# Editing a minibinder against bacterial thioredoxin

The target, a bacterial thioredoxin: MSDKAVELNDDNFEESIKSGKVVLVDFWAEWCGPCKMLTPIIDELAKDFEGKAIISKVNVDNSPNIAQKYSIRSIPSILFFKDGNVEEQMVGVVPKEEITKTINDLM

The starting binder, 66 residues long: NPLKFLHHLSLKAAKFWFRMALENGEDPDFIKEELRELIQNAESEEDREKYMEFYFEFIEMLKAAQ

Here is the predicted structure of the unmutated complex.
């Protein structure tokens, strides 16, 4: 689990994705082995993009409704939001360089 | 895995089965654990996606019952 990413849940998700910044959302669960491979990457991105983009996570066990709303059918999954809209999706473990490029392209 | 038969069910049928299982006293933690195992050991991406959908529905069903 990433300790540097912003935790999103039912209370703050809608506000965050409509913030005007690019929002990365990492959908994860404790029982998901591959999700742990993304953790250090997400932590680095949270540092790299501090103040520039929102690097966040959703625990699908705590917020299954958010996962259902965005049709998350595999974890880990990364959604990229801009102005409340999904602009890009990545499924599985993805290299940091691809994630970084995508955030920069959307900013 | 005792829940592998779910592979052949529609979402609607699986939701009905989950409801009946809970009404009959099945342990929700057992169902969660078995669904997680089905996801982790799925033989295809299509099967994994189906089990994930069932998992989210079951978790929502449990939360709604609180």
């Amino acid at each position: 689990m990433s300790d540097k990413a912003v935790e999103l849940n039912d209370d703050n998700f809608e506000e965050s994705i409509k913030s005007g910044k690019v929002v990365l959302v990492d959908f994860w669960a404790e029982w998901c082995g591959p999700c742990k491979m993304l953790t250090p990457i997400i932590d680095e991105l949270a540092k790299d993009f501090e103040g520039k983009a929102i690097i966040s996570k959703v625990n699908v066990d705590n917020s299954p409704n958010i996962a259902q709303k965005y049709s998350i059918r595999s974890i880990p999954s990364i959604l990229f939001f801009k102005d409340g809209n999904v602009e890009e999706q990545m499924v599985g473990v993805v290299p940091k360089e691809e994630i970084t490029k995508t955030i920069n392209d959307l900013m | 895995n005792p829940l592998k038969f779910l592979h052949h069910l529609s979402l609607k049928a699986a939701k009905f089965w989950f409801r009946m299982a809970l009404e009959n006293g099945e342990d929700p933690d057992f169902i969660k654990e078995e669904l997680r195992e089905l996801i982790q050991n799925a033989e295809s991406e299509e099967d994994r996606e189906k089990y994930m959908e069932f998992y989210f529905e079951f978790i929502e069903m449990l939360k709604a019952a609180q």

The site lay beside the target's redox-active cysteines. It comprised a short helical stretch bearing P64, N65, A67 and Q68, together with loops bearing D10, W31, V60 to S63, and I72 to I75. All structures and outcomes described here were computed, and none was measured. Each mutant was made from the best design up to that point, called the incumbent, and was compared with it.

## M20K

M20K versus the incumbent, here the starting design: predicted to be stronger. The starting binder had no reliable placement on the target, and the new lysine, in the binder's second helix, made no consistent contact with thioredoxin. The contacts therefore did not explain the gain. Lysine tolerates solvent better than methionine does, so an indirect effect through the binder's own structure was possible. M20K was carried forward.

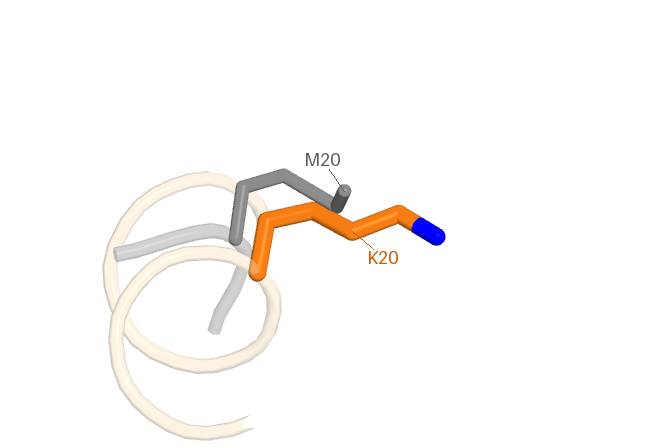
M20K, with no target residue near enough to draw; in the close-ups, the old side chain is gray, the new one orange and target residues blue. Only one of the repeated predictions is pictured each time, with dashes for its possible hydrogen bonds; some don't hold up in repeat predictions, and the text doesn't count them.

## R36Q

In summary, R36Q was a neutral change in the prediction. R36, in the binder's third helix, lay against the target's W31 and formed a salt bridge with its D61. Glutamine kept the tryptophan contact and gave up the bridge, which suggested that the charge pair contributed little on balance. The incumbent was retained.

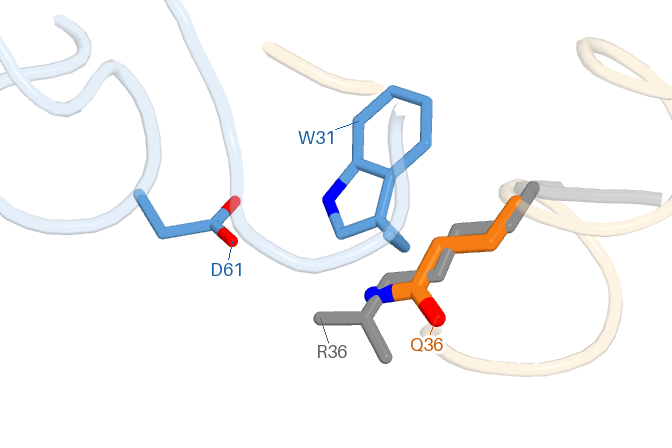
R36Q with the target's W31 and D61.

## I59F

It would seem that I59F left predicted affinity for the target lower. I59, in the binder's fourth helix, had rested on the target's P64, whereas the mutant could not be placed with confidence. Both side chains are hydrophobic, but phenylalanine is larger and carries a rigid ring, which may have been too bulky for this spot. The edit was discarded.

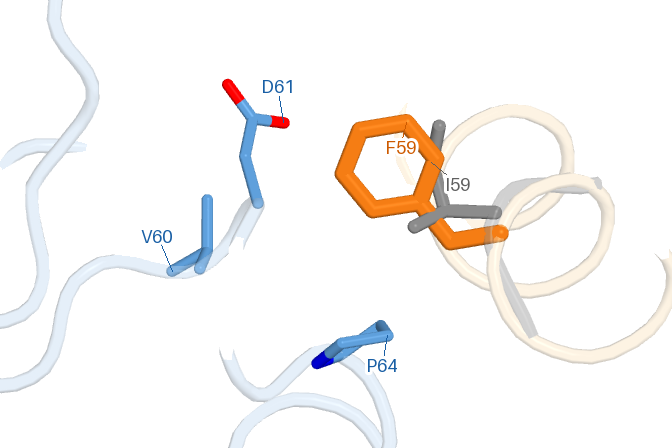
I59F laid onto the earlier design's pose, with the target's V60, D61 and P64.

## I39A

When I39A was put into the binder, predicted affinity fell. I39, in the third helix, had covered part of the target's W31, and with alanine there the model found no dependable binding arrangement. A tryptophan ring offers a broad nonpolar face, and a lone methyl group was probably too short to reach it. Isoleucine stayed.

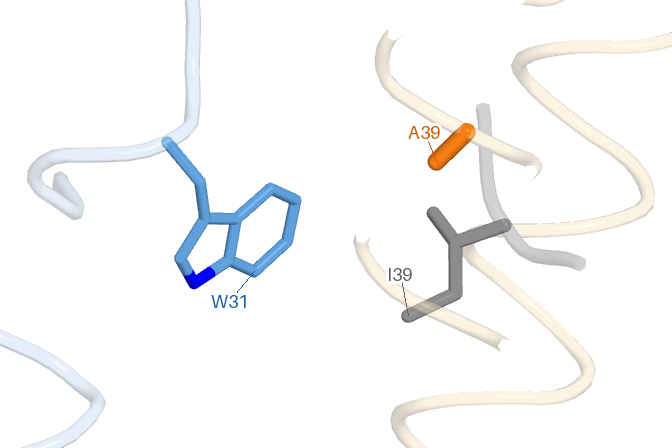
I39A with the target's W31.

## E49Q

E49Q versus the incumbent: equivalent, as modelled. E49, in the fourth helix, had leaned on the target's R73, while the uncharged glutamine formed a hydrogen bond to the neighboring S74. The binder also shifted. Its F56 picked up the target's R73, S74 and I75, its M52 left R73, and its Y55 lost a hydrogen bond to W31 and its packing against D61. These gains and losses apparently offset one another, and the edit was not kept.

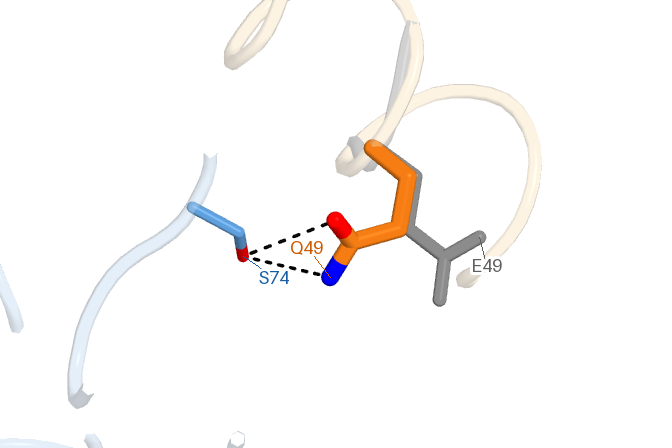
E49Q with the target's S74, the old binder laid onto the new pose.

## F56R

F56R amounted to a large predicted setback. F56, in the fourth helix, had nestled among the target's V60, A67, Q68 and I72, a mostly nonpolar patch. With arginine in its place, no trustworthy model of the complex emerged. Burying a charge means stripping away its water, and this patch had no acidic partner to repay that cost, which was the likely cause. The mutant was dropped.

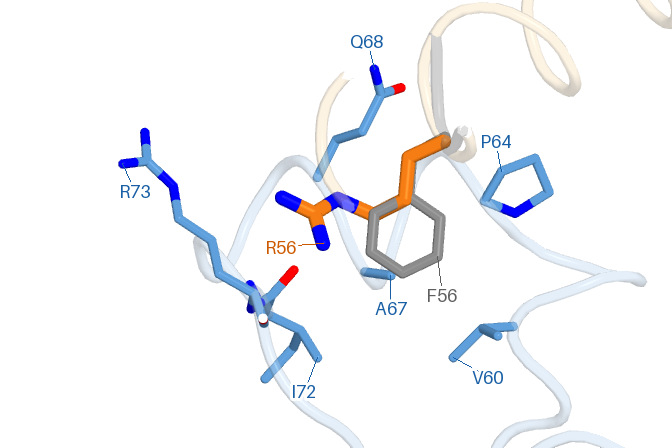
F56R laid onto the earlier design's pose, with the target's V60, P64, A67, Q68, I72 and R73.

## E57R

E57R appeared to leave the computed affinity lower. E57, in the fourth helix, had made a hydrogen bond to the target's Q68. Arginine instead lay against the target's R73, bringing like charges together. Elsewhere the binder's M52 reached the target's W31, but its K63 lost a salt bridge to D10. Repulsion and the lost polar contacts could each have contributed. The incumbent kept its glutamate.

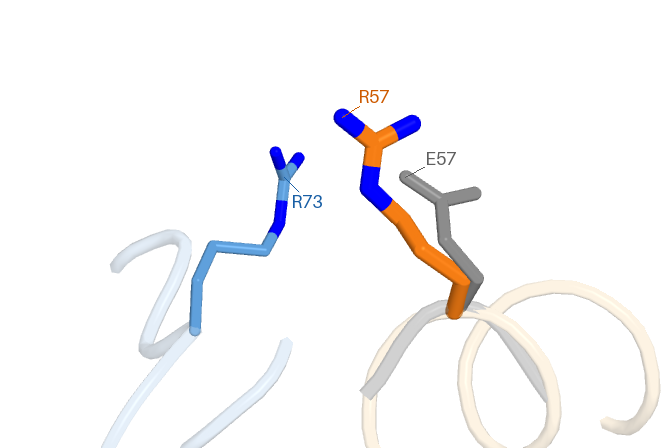
E57R with the target's R73, the old binder laid onto the new pose.

## E45K

With E45K in the binder, predicted affinity held. E45, near the start of the fourth helix, had only grazed the target's S74, and lysine found no lasting partner. A charge reversal was presumably tolerated because the position lay at the rim of the interface, largely in solvent. The incumbent was unchanged.

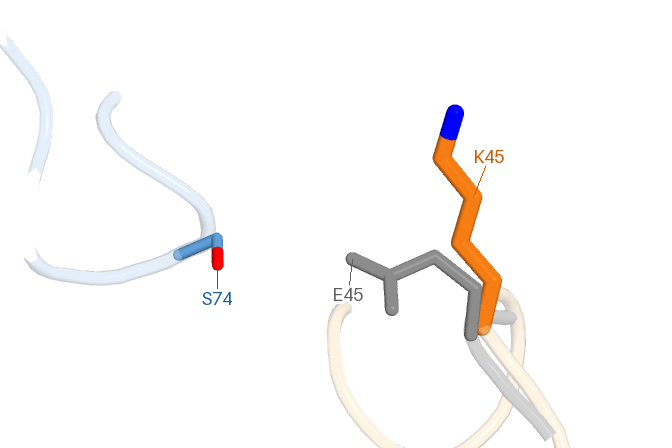
E45K with the target's S74.

## E49D/E53R/K63R

E49D/E53R/K63R versus the incumbent: weaker in the prediction. All of these positions lay in the fourth helix. The shorter D49 no longer reached the target's R73, and R53 only brushed that arginine, with which E53 had formed a salt bridge. K63 had paired with the target's D10, hydrogen bonded to the backbone of N62 and rested on P64; R63 turned instead to Q68, lying against it and forming a hydrogen bond. The loss of favorable charge pairs was a plausible cause, but no single edit could be blamed. None was kept.

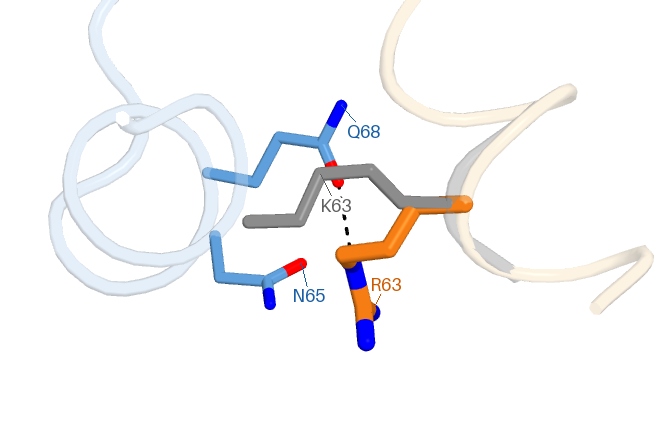
K63R with the target's N65 and Q68, the old binder laid onto the new pose.

## R36I

In summary, R36I was a predicted improvement. Like glutamine before it, isoleucine maintained contact with the target's W31 and forfeited the salt bridge to D61. Since glutamine had been neutral, removing the charge was not enough to account for the gain. The branched hydrocarbon may have fitted the tryptophan better in this background, although no new contact appeared. This mutant became the incumbent.

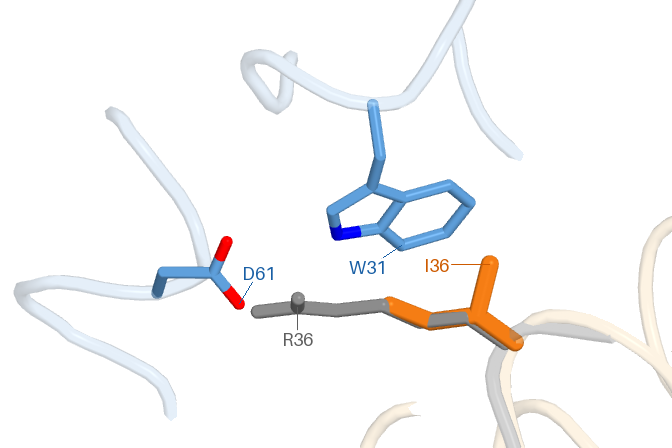
R36I with the target's W31 and D61.

## Y55F

It would seem that Y55F left predicted affinity far lower. Y55, in the fourth helix, had both packed against and hydrogen bonded to the target's W31 and D61. Phenylalanine lacks only the hydroxyl, yet the mutant had no well-defined position on the target. A tyrosine hydroxyl can donate and accept hydrogen bonds at once, and this one probably helped to fix the binder's orientation. Tyrosine was retained.

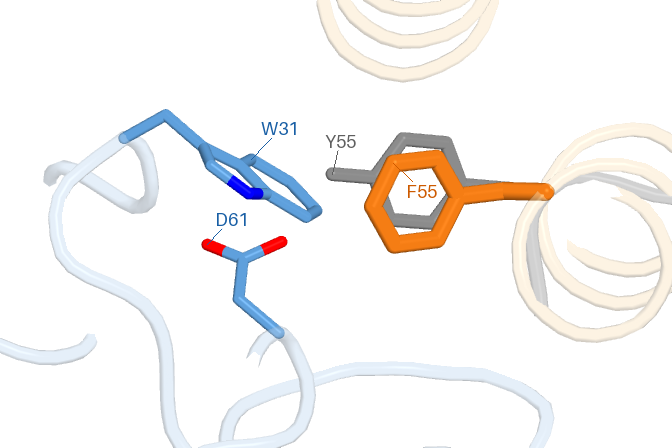
Y55F with the target's W31 and D61.

## I59L

When I59L was introduced, modelled affinity rose. In the incumbent, I59 touched the target's D61 and P64, whereas leucine touched only P64. Its neighbors in the binder gained, however: F56 reached P64, and E60 settled against the target's N65 and hydrogen bonded to its backbone. Leucine is the same size as isoleucine but branches farther from the main chain and suits helices better. It may have let the helix seat more closely without the bulk of the phenylalanine tried earlier. The edit was carried forward.

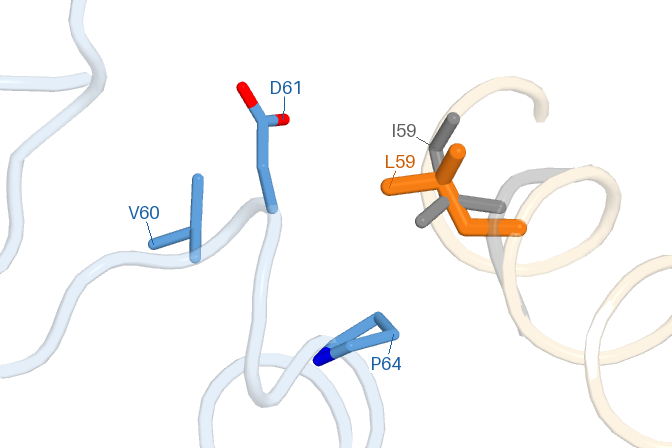
I59L with the target's V60, D61 and P64.

## I36R/M52F/E60I

I36R/M52F/E60I versus the incumbent: computed to be stronger. The restored R36 remained on the target's W31 and recovered the salt bridge to D61. In the fourth helix, M52 had lain along the target's R73, S74 and I75, and phenylalanine extended that coverage to W31. I60 gave up the glutamate's hydrogen bond to the N65 backbone, but kept the packing on the target's P64 and N65 and added Q68. Elsewhere the binder's E53 met R73 in a salt bridge, and its F56 left Q68.

Broader nonpolar coverage and the added charge pairs could both have helped, so the credit belonged to the set. The whole set passed into the incumbent.

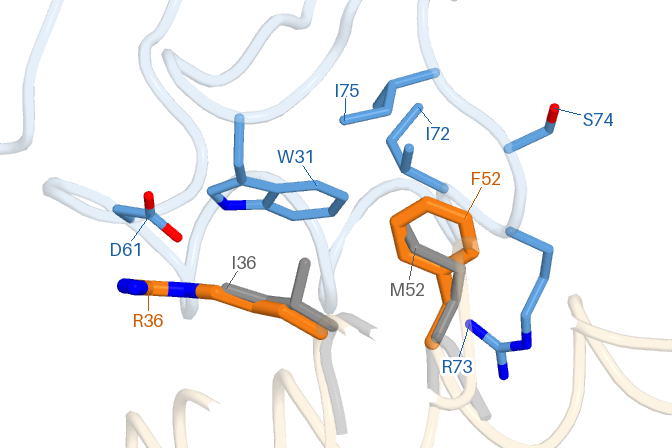
M52F and I36R with the target's W31, D61, I72, R73, S74 and I75.

## F30Y

F30Y amounted to a neutral change in predicted binding. Position 30 lay in the binder's third helix, and neither ring engaged the target consistently. The hydroxyl that had seemed so important at position 55 had no target partner here. The edit was not adopted.

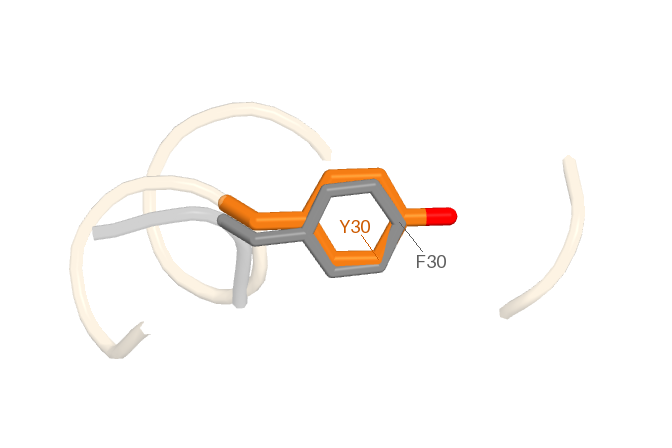
F30Y, with no target residue near enough to draw.

## E49D/F52E/K63V

E49D/F52E/K63V appeared to leave predicted affinity far lower. D49 again lost touch with the target's R73. F52 had spanned the target's W31, R73, S74 and I75, but glutamate reached only S74. V63 lost the lysine's hydrogen bond to the target's N62 backbone and lay against P64, N65 and Q68. The binder's F56 picked up the loop from R73 to I75, while its Q40 lost a hydrogen bond to the W31 backbone and its E53 parted from R73.

Replacing a central aromatic ring with a charge was a likely contributor, although that edit was never tested alone. The mutant was discarded.

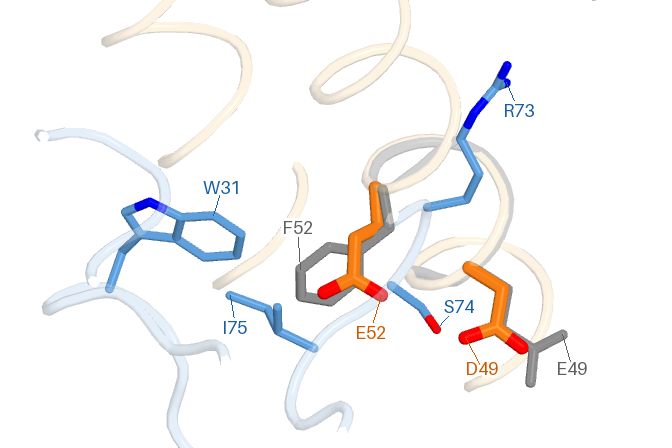
F52E and E49D with the target's W31, R73, S74 and I75, the old binder laid onto the new pose.

## F56L

When F56L was put into the binder, predicted affinity rose. F56 had touched the target's V60, P64, A67 and I72. The smaller leucine kept P64 and A67 and added Q68, while the binder's F52 took over V60 and I72. The salt bridge to the target's R73 passed from the binder's E53 to its E49. Leucine apparently preserved the nonpolar character that arginine had lacked while making room for the ring at position 52, one helical turn away. This mutant became the incumbent.

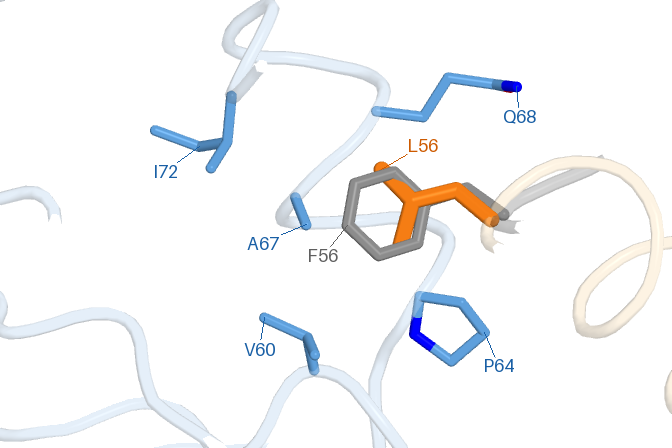
F56L with the target's V60, P64, A67, Q68 and I72.

## K63E

K63E versus the incumbent: predicted to be equivalent. Glutamate lost the lysine's salt bridge to the target's D10 and its hydrogen bond to the N62 backbone, keeping only the contact with P64. Near the end of the binder's helix, these polar interactions were probably exposed to water and worth little on balance. Lysine stayed.

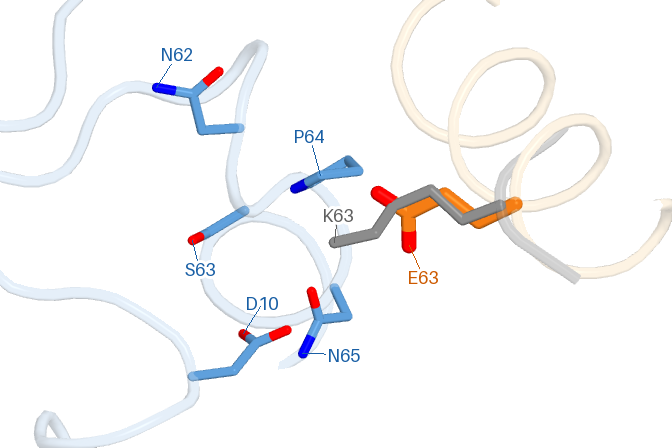
K63E with the target's D10, N62, S63, P64 and N65.

## R36V

In summary, R36V was a neutral change by computation. Valine still touched the target's W31, but the salt bridge to D61 disappeared, as did the packing of the binder's Q40 against W31. Every residue tried at position 36 had reached the tryptophan, and the bridge again appeared dispensable. The incumbent was retained.

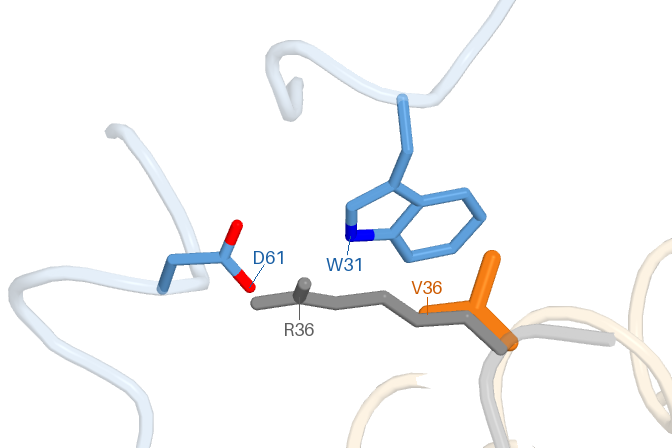
R36V with the target's W31 and D61.

## The final design

The best design overall was the incumbent established by F56L: NPLKFLHHLSLKAAKFWFRKALENGEDPDFIKEELRELIQNAESEEDREKYFEFYLEFLIMLKAAQ

It differed from the start by M20K/M52F/F56L/I59L/E60I, position 36 having returned to arginine. It was predicted to bind far better than the starting design, and its interface was modelled with confidence.

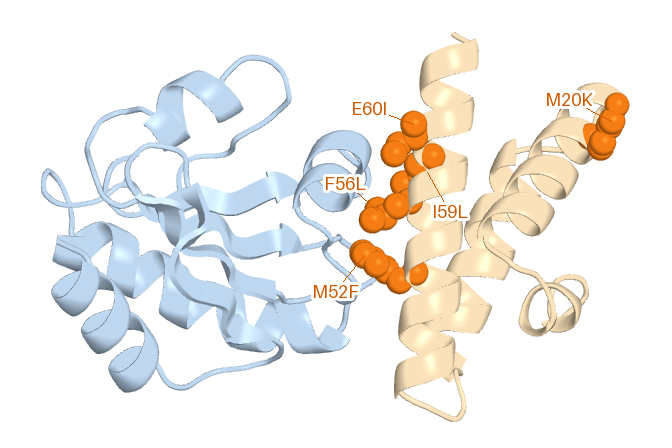
The final complex, with the target pale blue, the binder pale orange and the side chains that differ from the start as orange spheres.

## What this target wants from a binder

The predictions favored a nonpolar core presented by the binder's fourth helix. Phenylalanine at 52, gained as part of a set, spanned the target's W31, V60 and the loop from I72 to I75. Beside it, leucine was preferred at 56, against the target's P64, A67 and Q68, and at 59, against P64. Isoleucine at 60, from the same set as F52, covered the target's P64, N65 and Q68.

Around the target's W31, the models favored a substantial hydrophobic side chain at binder position 39 and tyrosine at 55, whose hydroxyl linked W31 and D61. The binder's Q40 added a hydrogen bond to the W31 backbone, though it was never varied. Position 36 accepted several residues that could lie against the tryptophan.

At the polar rim, the predictions preferred glutamate to arginine at binder position 57, near the target's Q68 and R73. An acidic residue at 49 or 53 could pair with R73, but salt bridges were not uniformly valuable: those from binder positions 36 and 63 could be removed without predicted loss.

The changes that the predictions argued against were a charge at 56 and probably at 52, an aromatic ring at 59, a very short side chain at 39, removal of the hydroxyl at 55, and a positive charge facing the target's R73.